# Fitting a helical minibinder to TsaE

How can a pair of helices satisfy a surface where aromatic rings lie among charged and polar groups? The rings favor nonpolar cover, while their polar neighbors need new partners for any water they lose. This site on the tRNA threonylcarbamoyladenosine biosynthesis protein TsaE, from the Terrabacteria group, poses that problem to a 92-residue minibinder. Every structure and binding effect here is computed by a prediction model, not measured.

Target sequence: MNSYQIRSKSADETMAFASRLAKQLQPGDVITLEGNLGAGKTTFTKGLAKGLDIKRTVNSPTFTIIKEYEGIYPLYHIDAYRLGDHEEDLGLDEYFEGDGITVVEWAKFIEDELPEEYINIQIRYTEDDGRFIELNPIGERFEKLCRELVE

Starting binder: SEEELEGLTPGERRERQAKIDDIFRILSDFLKEALPFAREAGDDDFYAHLLNHQSNAQEDVKDATIAELDELRENILGFIAEFKERIRRARQ

Predicted structure:
Amino acid sequence: MNSYQIRSKSADETMAFASRLAKQLQPGDVITLEGNLGAGKTTFTKGLAKGLDIKRTVNSPTFTIIKEYEGIYPLYHIDAYRLGDHEEDLGLDEYFEGDGITVVEWAKFIEDELPEEYINIQIRYTEDDGRFIELNPIGERFEKLCRELVE
Amino acid sequence: SEEELEGLTPGERRERQAKIDDIFRILSDFLKEALPFAREAGDDDFYAHLLNHQSNAQEDVKDATIAELDELRENILGFIAEFKERIRRARQ
């Protein structure tokens, strides 16, 4: 599996890239999103929402576990850390193979429940207040998508 | 939304700020107990997740209406109650 990287110089560039990605996604697509504190996960998610024509303010799911937004497709934003603390069956298949796009933070806590194909995205700081955005596609469709997105 | 925030009266702005202050007082009080617990347990993921609570709340309140602040407060209290019970059990 190949890894794809882009460099972003600003929050606006991060949002613009995420918006371009969102326009290539289809219902049932899953993204896992990683990054250290302040790396730009919220900025990235706001960019995804913009690309899906979501009008509502996008906020962190940390305190609610799952947030749902309406756009061209639904956007489901999940903090999986708290799912690992619950032994409840929350019906993750309903989200992962449903009618919308799912973004999962802290996905390491539900690795066994992730679909076979998805995109892992990691955001890291650079020296110049910029960011590296690393795309790690899992599956042939996502490999093609990421390759074409990066060019 | 920015438009909704721009329409607040001075009294409503004070009410909004008081709710923001209360949220951070609640979260700060919790973190004083939770962060040492996570560090003593060597639970780096829990520690990092707790720090994200602070950062995420700081970001969330910037554009929150009074109604959204009430919702945020309720969600934070639920989160705190859940983890306080877990911390209590671990110490038994």

The binder meets TsaE through helices 3 and 4. Each trial swaps one binder residue in the current lead, which at first is the starting design.

## Trial 1: Asp45 to Tyr

Is binding diminished in the Asp45 to Tyr variant?

Prediction: Yes, diminished. On helix 3, Asp45 rests against target Trp106 and Phe109 and forms a salt bridge with target Lys108. Tyrosine is bulkier and uncharged, and the model cannot place this variant reliably.

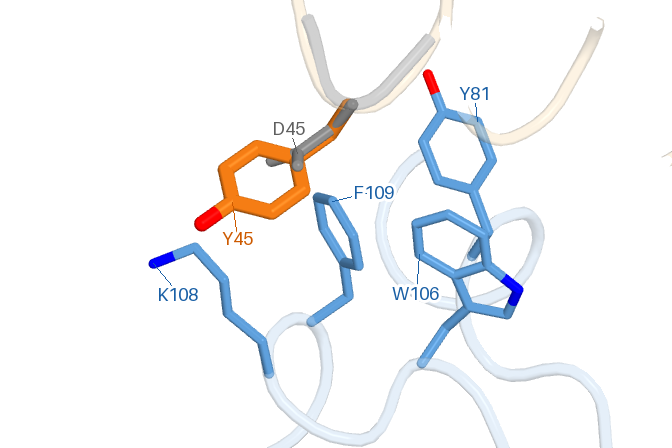
Asp45 (gray, the old side chain) to Tyr (orange, the new), with target Tyr81, Trp106, Lys108 and Phe109 in blue. Only one of the repeated predictions is pictured each time, with dashes for its possible hydrogen bonds; some don't hold up in repeat predictions, and the text doesn't count them.

## Trial 2: Leu51 to Met

Does Leu51 to Met enhance affinity over the current lead?

Prediction: No, it is comparable. Leu51 on helix 3 only grazes target Leu37. Flexible methionine makes fuller contact, apparently to little effect, so leucine stays.

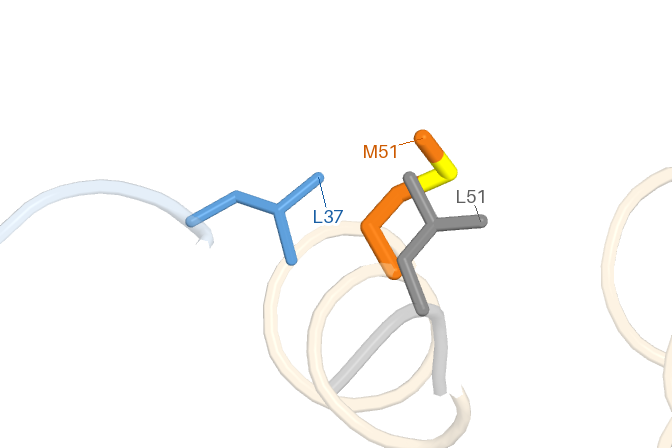
Leu51 to Met, with target Leu37.

## Trial 3: Ile76 to Val

Is it true that Ile76 to Val would leave binding unaffected?

Prediction: Yes, essentially unaffected. From helix 4, both side chains touch target Phe63, although valine is a carbon smaller. Other contacts shift without net benefit, and the swap is not kept.

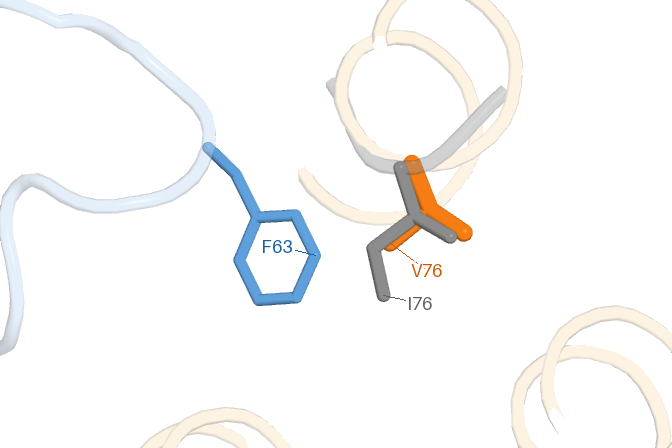
Ile76 to Val, with target Phe63.

## Trial 4: Asp45 to Leu

Does Asp45 to Leu strengthen the binder's hold?

Prediction: No, it weakens, and the bound arrangement becomes uncertain. Leucine resembles aspartate in shape but cannot pair with target Lys108, suggesting that nonpolar contact with the nearby rings is not enough.

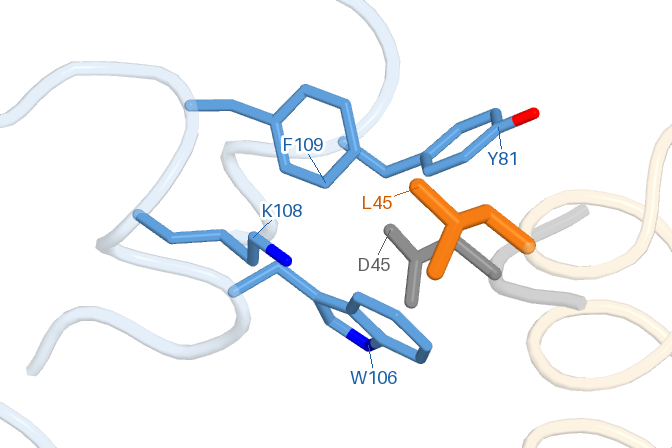
Asp45 to Leu, with target Tyr81, Trp106, Lys108 and Phe109.

## Trial 5: Ser55 to Ala

Does Ser55 to Ala reduce affinity?

Prediction: No, affinity seems steady. Alanine keeps this helix 3 position against target Leu37, so the serine hydroxyl appears dispensable. The current lead is unchanged.

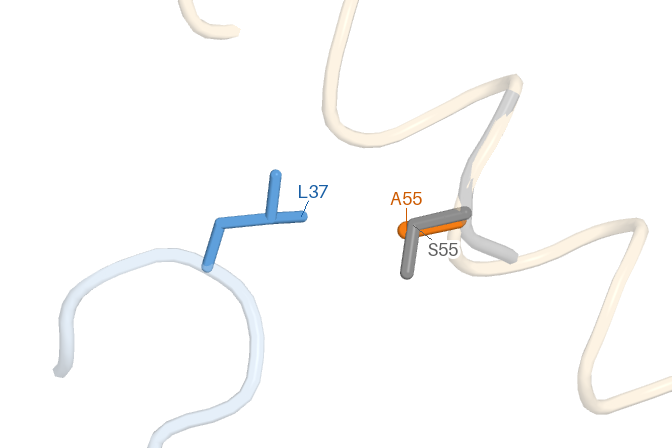
Ser55 to Ala, with target Leu37.

## Trial 6: Ser55 to Phe

Is binding diminished by Ser55 to Phe?

Prediction: No, it is undiminished. The ring reaches Gly38 as well as Leu37 on the target, but the wider contact brings no clear gain, and serine stays.

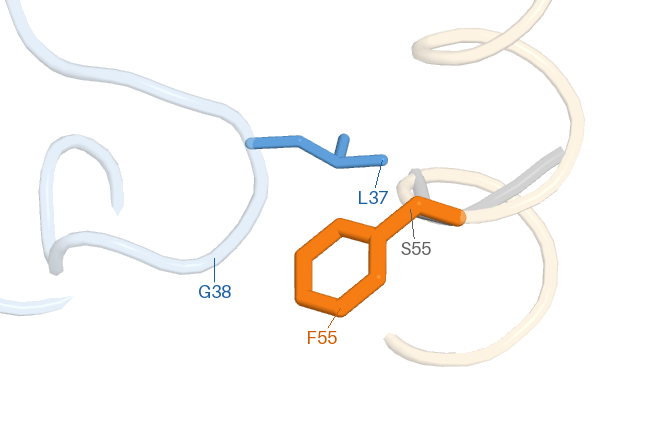
Ser55 to Phe, with target Leu37 and Gly38.

## Trial 7: Phe46 to Ile

Does the Phe46 to Ile variant show enhanced affinity?

Prediction: No, diminished. Phe46 on helix 3 lies against target Tyr81, whereas the variant has no dependable placement. Isoleucine branches right beside the backbone, which may suit both the helix and this contact poorly.

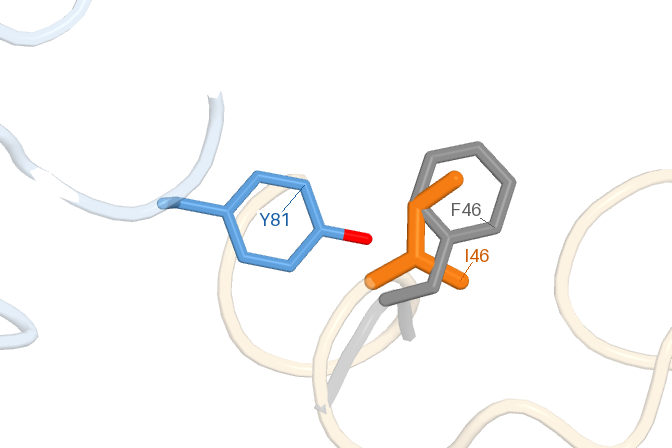
Phe46 to Ile, with target Tyr81.

## Trial 8: His49 to Ala

Would His49 to Ala leave binding unaffected?

Prediction: No, binding would drop. His49 on helix 3 hydrogen-bonds to target Asp79 while touching target Tyr81 and Trp106. A methyl group offers neither the polar atoms nor the breadth of that ring, which may be why the modelled complex becomes uncertain.

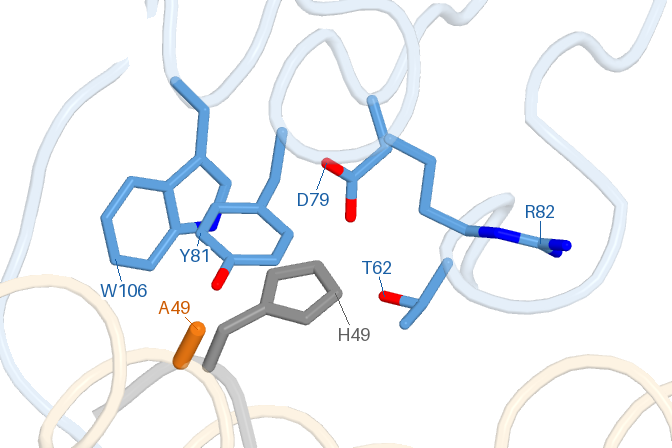
His49 to Ala, with target Asp79, Tyr81 and Trp106.

## Trial 9: Asp45 to Glu

Does Asp45 to Glu tighten the binder's grip?

Prediction: No, it loosens, and no trustworthy arrangement emerges. Glutamate keeps the charge but adds a methylene, so pairing with target Lys108 beside the rings may depend on length too.

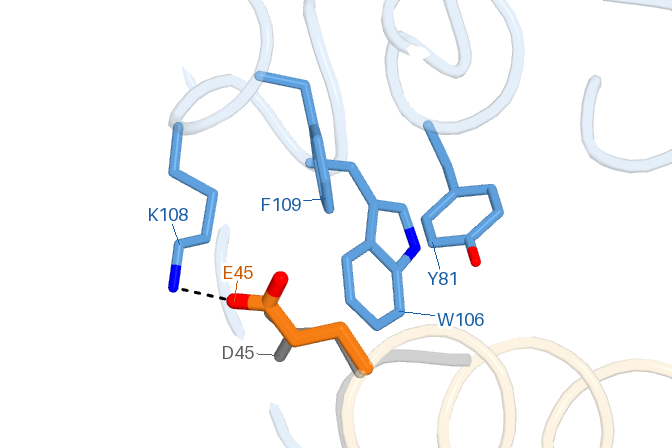
Asp45 to Glu, with target Tyr81, Trp106, Lys108 and Phe109.

## Trial 10: Phe46 to Leu

Does Phe46 to Leu reduce affinity?

Prediction: No, it seems steady. Leucine preserves the contact with target Tyr81, so a ring appears unnecessary. Since its isomer isoleucine fares worse, shape probably matters here. The current lead keeps Phe46.

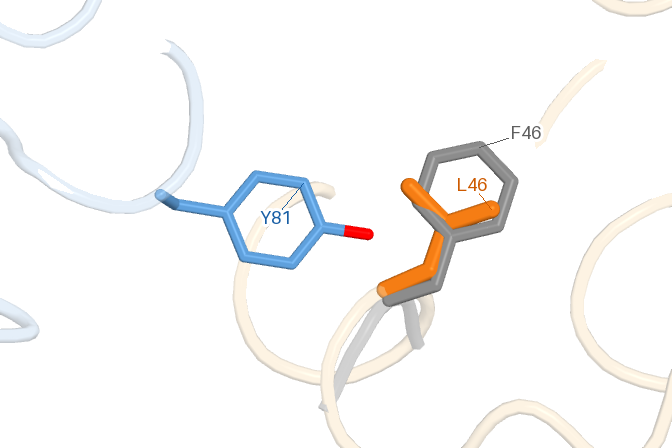
Phe46 to Leu, with target Tyr81.

## Trial 11: Asp45 to Met

Is binding diminished with Asp45 to Met?

Prediction: Yes, diminished, with the binder's position left in doubt. Methionine might flex around target Trp106 and Phe109, but it has no charge to offer target Lys108.

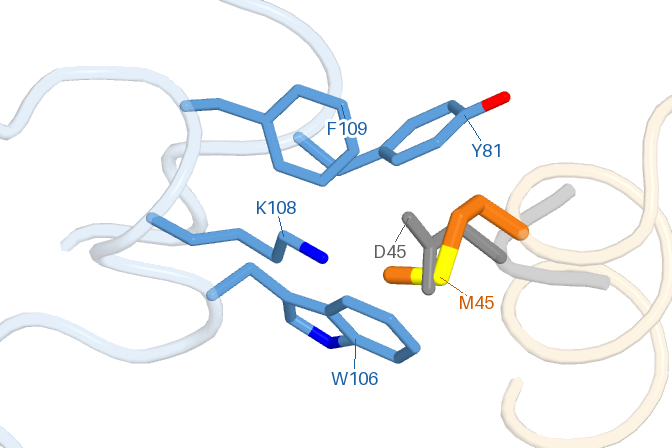
Asp45 to Met, with target Tyr81, Trp106, Lys108 and Phe109.

## Trial 12: Ser55 to Val

Does Ser55 to Val enhance affinity over the current lead?

Prediction: No, it is comparable. Valine meets target Leu37 as serine does, and is not adopted. This position seems indifferent to side-chain size.

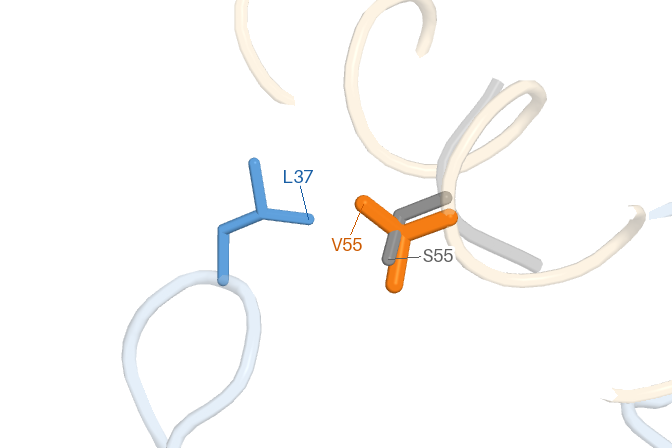
Ser55 to Val, with target Leu37.

## Trial 13: Asp43 to Phe

Is it true that Asp43 to Phe would leave binding unaffected?

Prediction: No, binding would drop. Asp43 sits in a binder loop and only brushes target Tyr81, yet the variant cannot be positioned with confidence. The contacts do not explain this; perhaps aspartate supports the turn into helix 3.

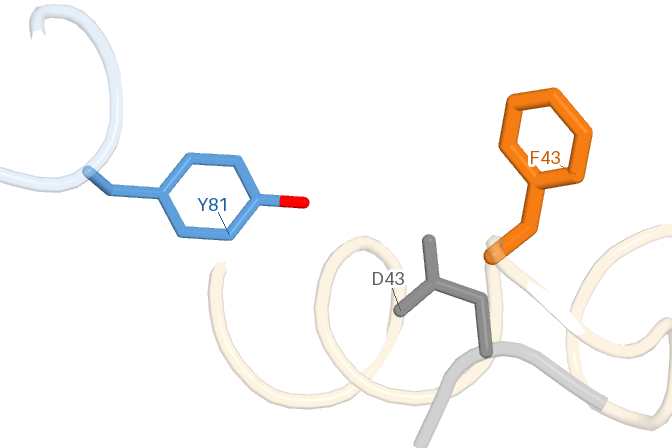
Asp43 to Phe, with target Tyr81.

## Trial 14: Asn75 to Glu

Does Asn75 to Glu strengthen binding?

Prediction: No, it stays roughly where it was. Asn75 on helix 4 touches target Phe63 and Thr64. Glutamate gives up the Phe63 contact and gains a salt bridge to target Lys67. These changes and others elsewhere may cancel, and the starting design remains the current lead.

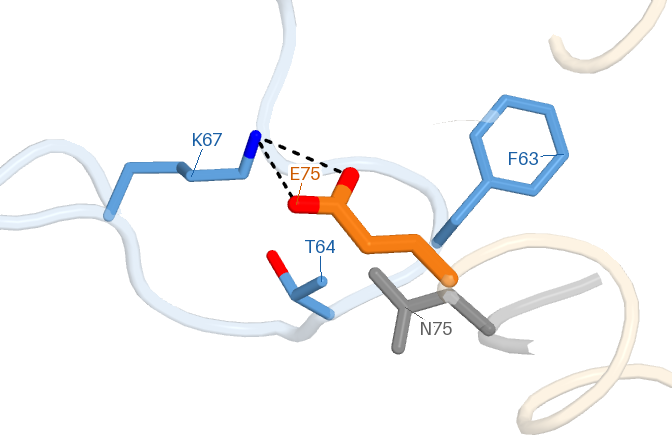
Asn75 to Glu, with target Phe63, Thr64 and Lys67.

## Trial 15: Ile76 to Leu

Does Ile76 to Leu reduce affinity?

Prediction: No, affinity seems to increase greatly, and this variant becomes the current lead. Leucine touches target Phe63, as isoleucine and valine do, but branches farther from the backbone, which may let the helices settle differently.

Binder His53 now hydrogen-bonds to target Asp79 and the backbone of target Phe63. Binder Asp60 moves its hydrogen bond from the backbone of target Ser60 to target Thr62, while binder Asn56 loses its bonds to both residues. The benefit plausibly lies in this rearranged network.

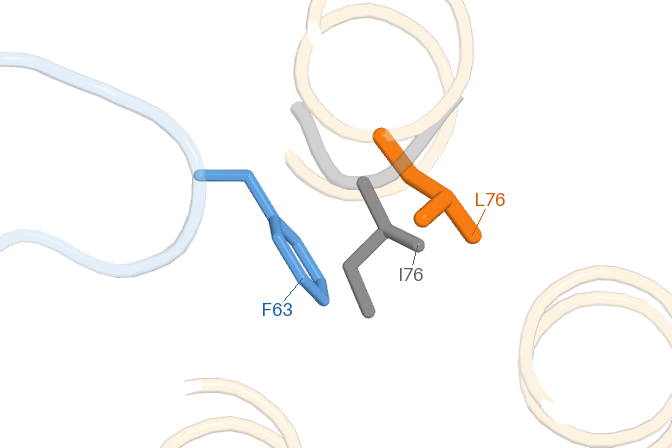
Ile76 to Leu, with target Phe63.

## Trial 16: His53 to Ile

Is binding diminished in the His53 to Ile variant?

Prediction: Yes, sharply. From helix 3, isoleucine still touches target Thr62 and Phe63, but cannot hydrogen-bond to target Asp79 or the Phe63 backbone. Binder Leu27 and Leu72 also lose contacts. Nonpolar contact alone appears insufficient here, and His53 stays.

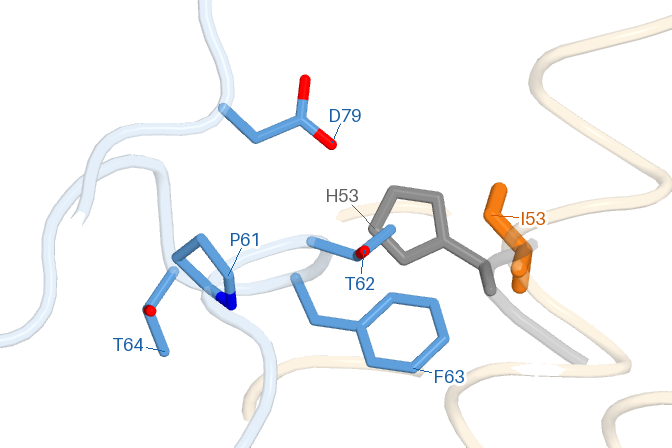
His53 to Ile, with target Thr62, Phe63 and Asp79.

## Trial 17: Asn52 to Gln

Does Asn52 to Gln enhance affinity over the current lead?

Prediction: Yes, enhanced. In the current lead, Asn52 on helix 3 only skims target Leu37, Lys41 and Trp106. Glutamine hydrogen-bonds to target Lys41 and Glu105, probably because its extra methylene brings the amide within reach. The swap is carried forward alongside Leu76.

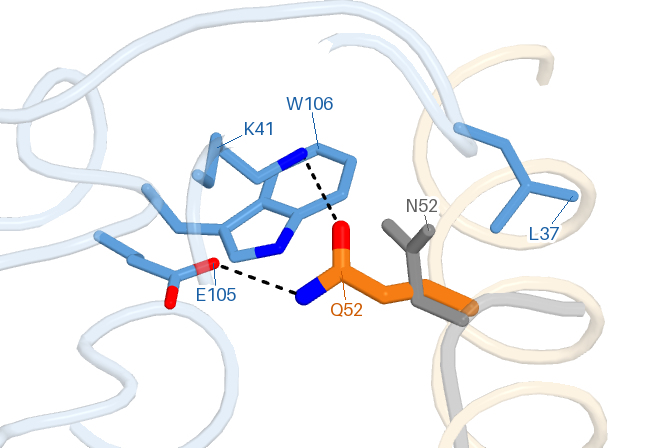
Asn52 to Gln, with target Leu37, Lys41, Glu105 and Trp106.

## Trial 18: Glu82 to Val

Would Glu82 to Val leave binding unaffected?

Prediction: No, binding would rise, and the swap is kept. Binder Glu82 on helix 4 forms a salt bridge with target Arg82, which valine hardly reaches. Instead, binder Arg86 gains a hydrogen bond to the backbone of target Arg82. That may compensate, but other contacts disappear, including the bond from binder Gln52 to target Lys41, so the explanation is incomplete.

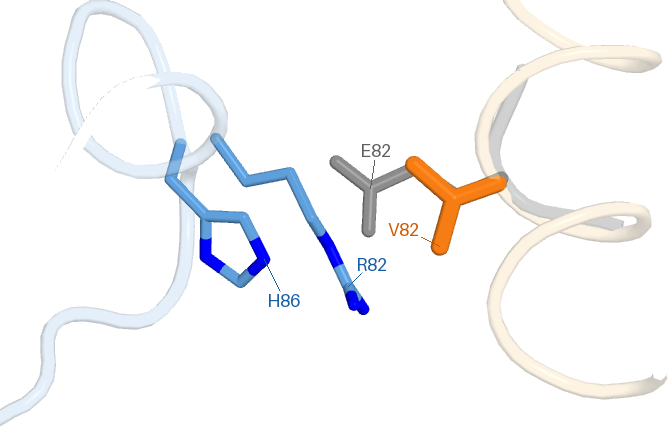
Binder Glu82 to Val, with target Arg82 and His86.

## What TsaE asks of a binder

The best design combines Ile76 to Leu, Asn52 to Gln and Glu82 to Val. It is predicted to bind far better than the start, through a confidently modelled interface.

Final binder: SEEELEGLTPGERRERQAKIDDIFRILSDFLKEALPFAREAGDDDFYAHLLQHQSNAQEDVKDATIAELDELRENLLGFIAVFKERIRRARQ

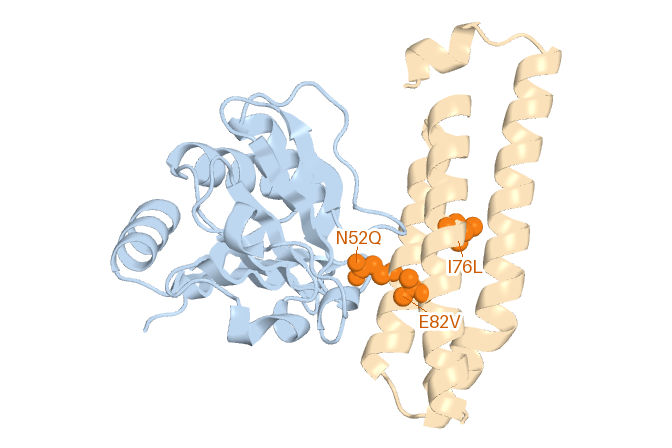
The final complex, with the target pale blue, the binder pale orange, and binder Gln52, Leu76 and Val82 as orange spheres.

The predictions favor a largely nonpolar cradle for target Phe63, including binder Leu27, Ala57, Leu72, Leu76 and Phe79, with leucine preferred at 76 over isoleucine or valine. Target Tyr81 is served by phenylalanine or leucine at binder position 46.

Along helix 3, they favor polar groups of particular reach: a short aspartate at 45 for target Lys108, histidines at 49 and 53 that both touch aromatic rings and hydrogen-bond to target Asp79, and glutamine at 52 for target Glu105 and Trp106. On helix 4, they prefer valine to glutamate at 82, even at the cost of a salt bridge.

The swaps tried at binder positions 51, 55 and 75 make little computed difference. The predictions argue against replacing binder Asp45, even with glutamate, against phenylalanine at 43 or isoleucine at 46, and against trading either histidine for a nonpolar side chain.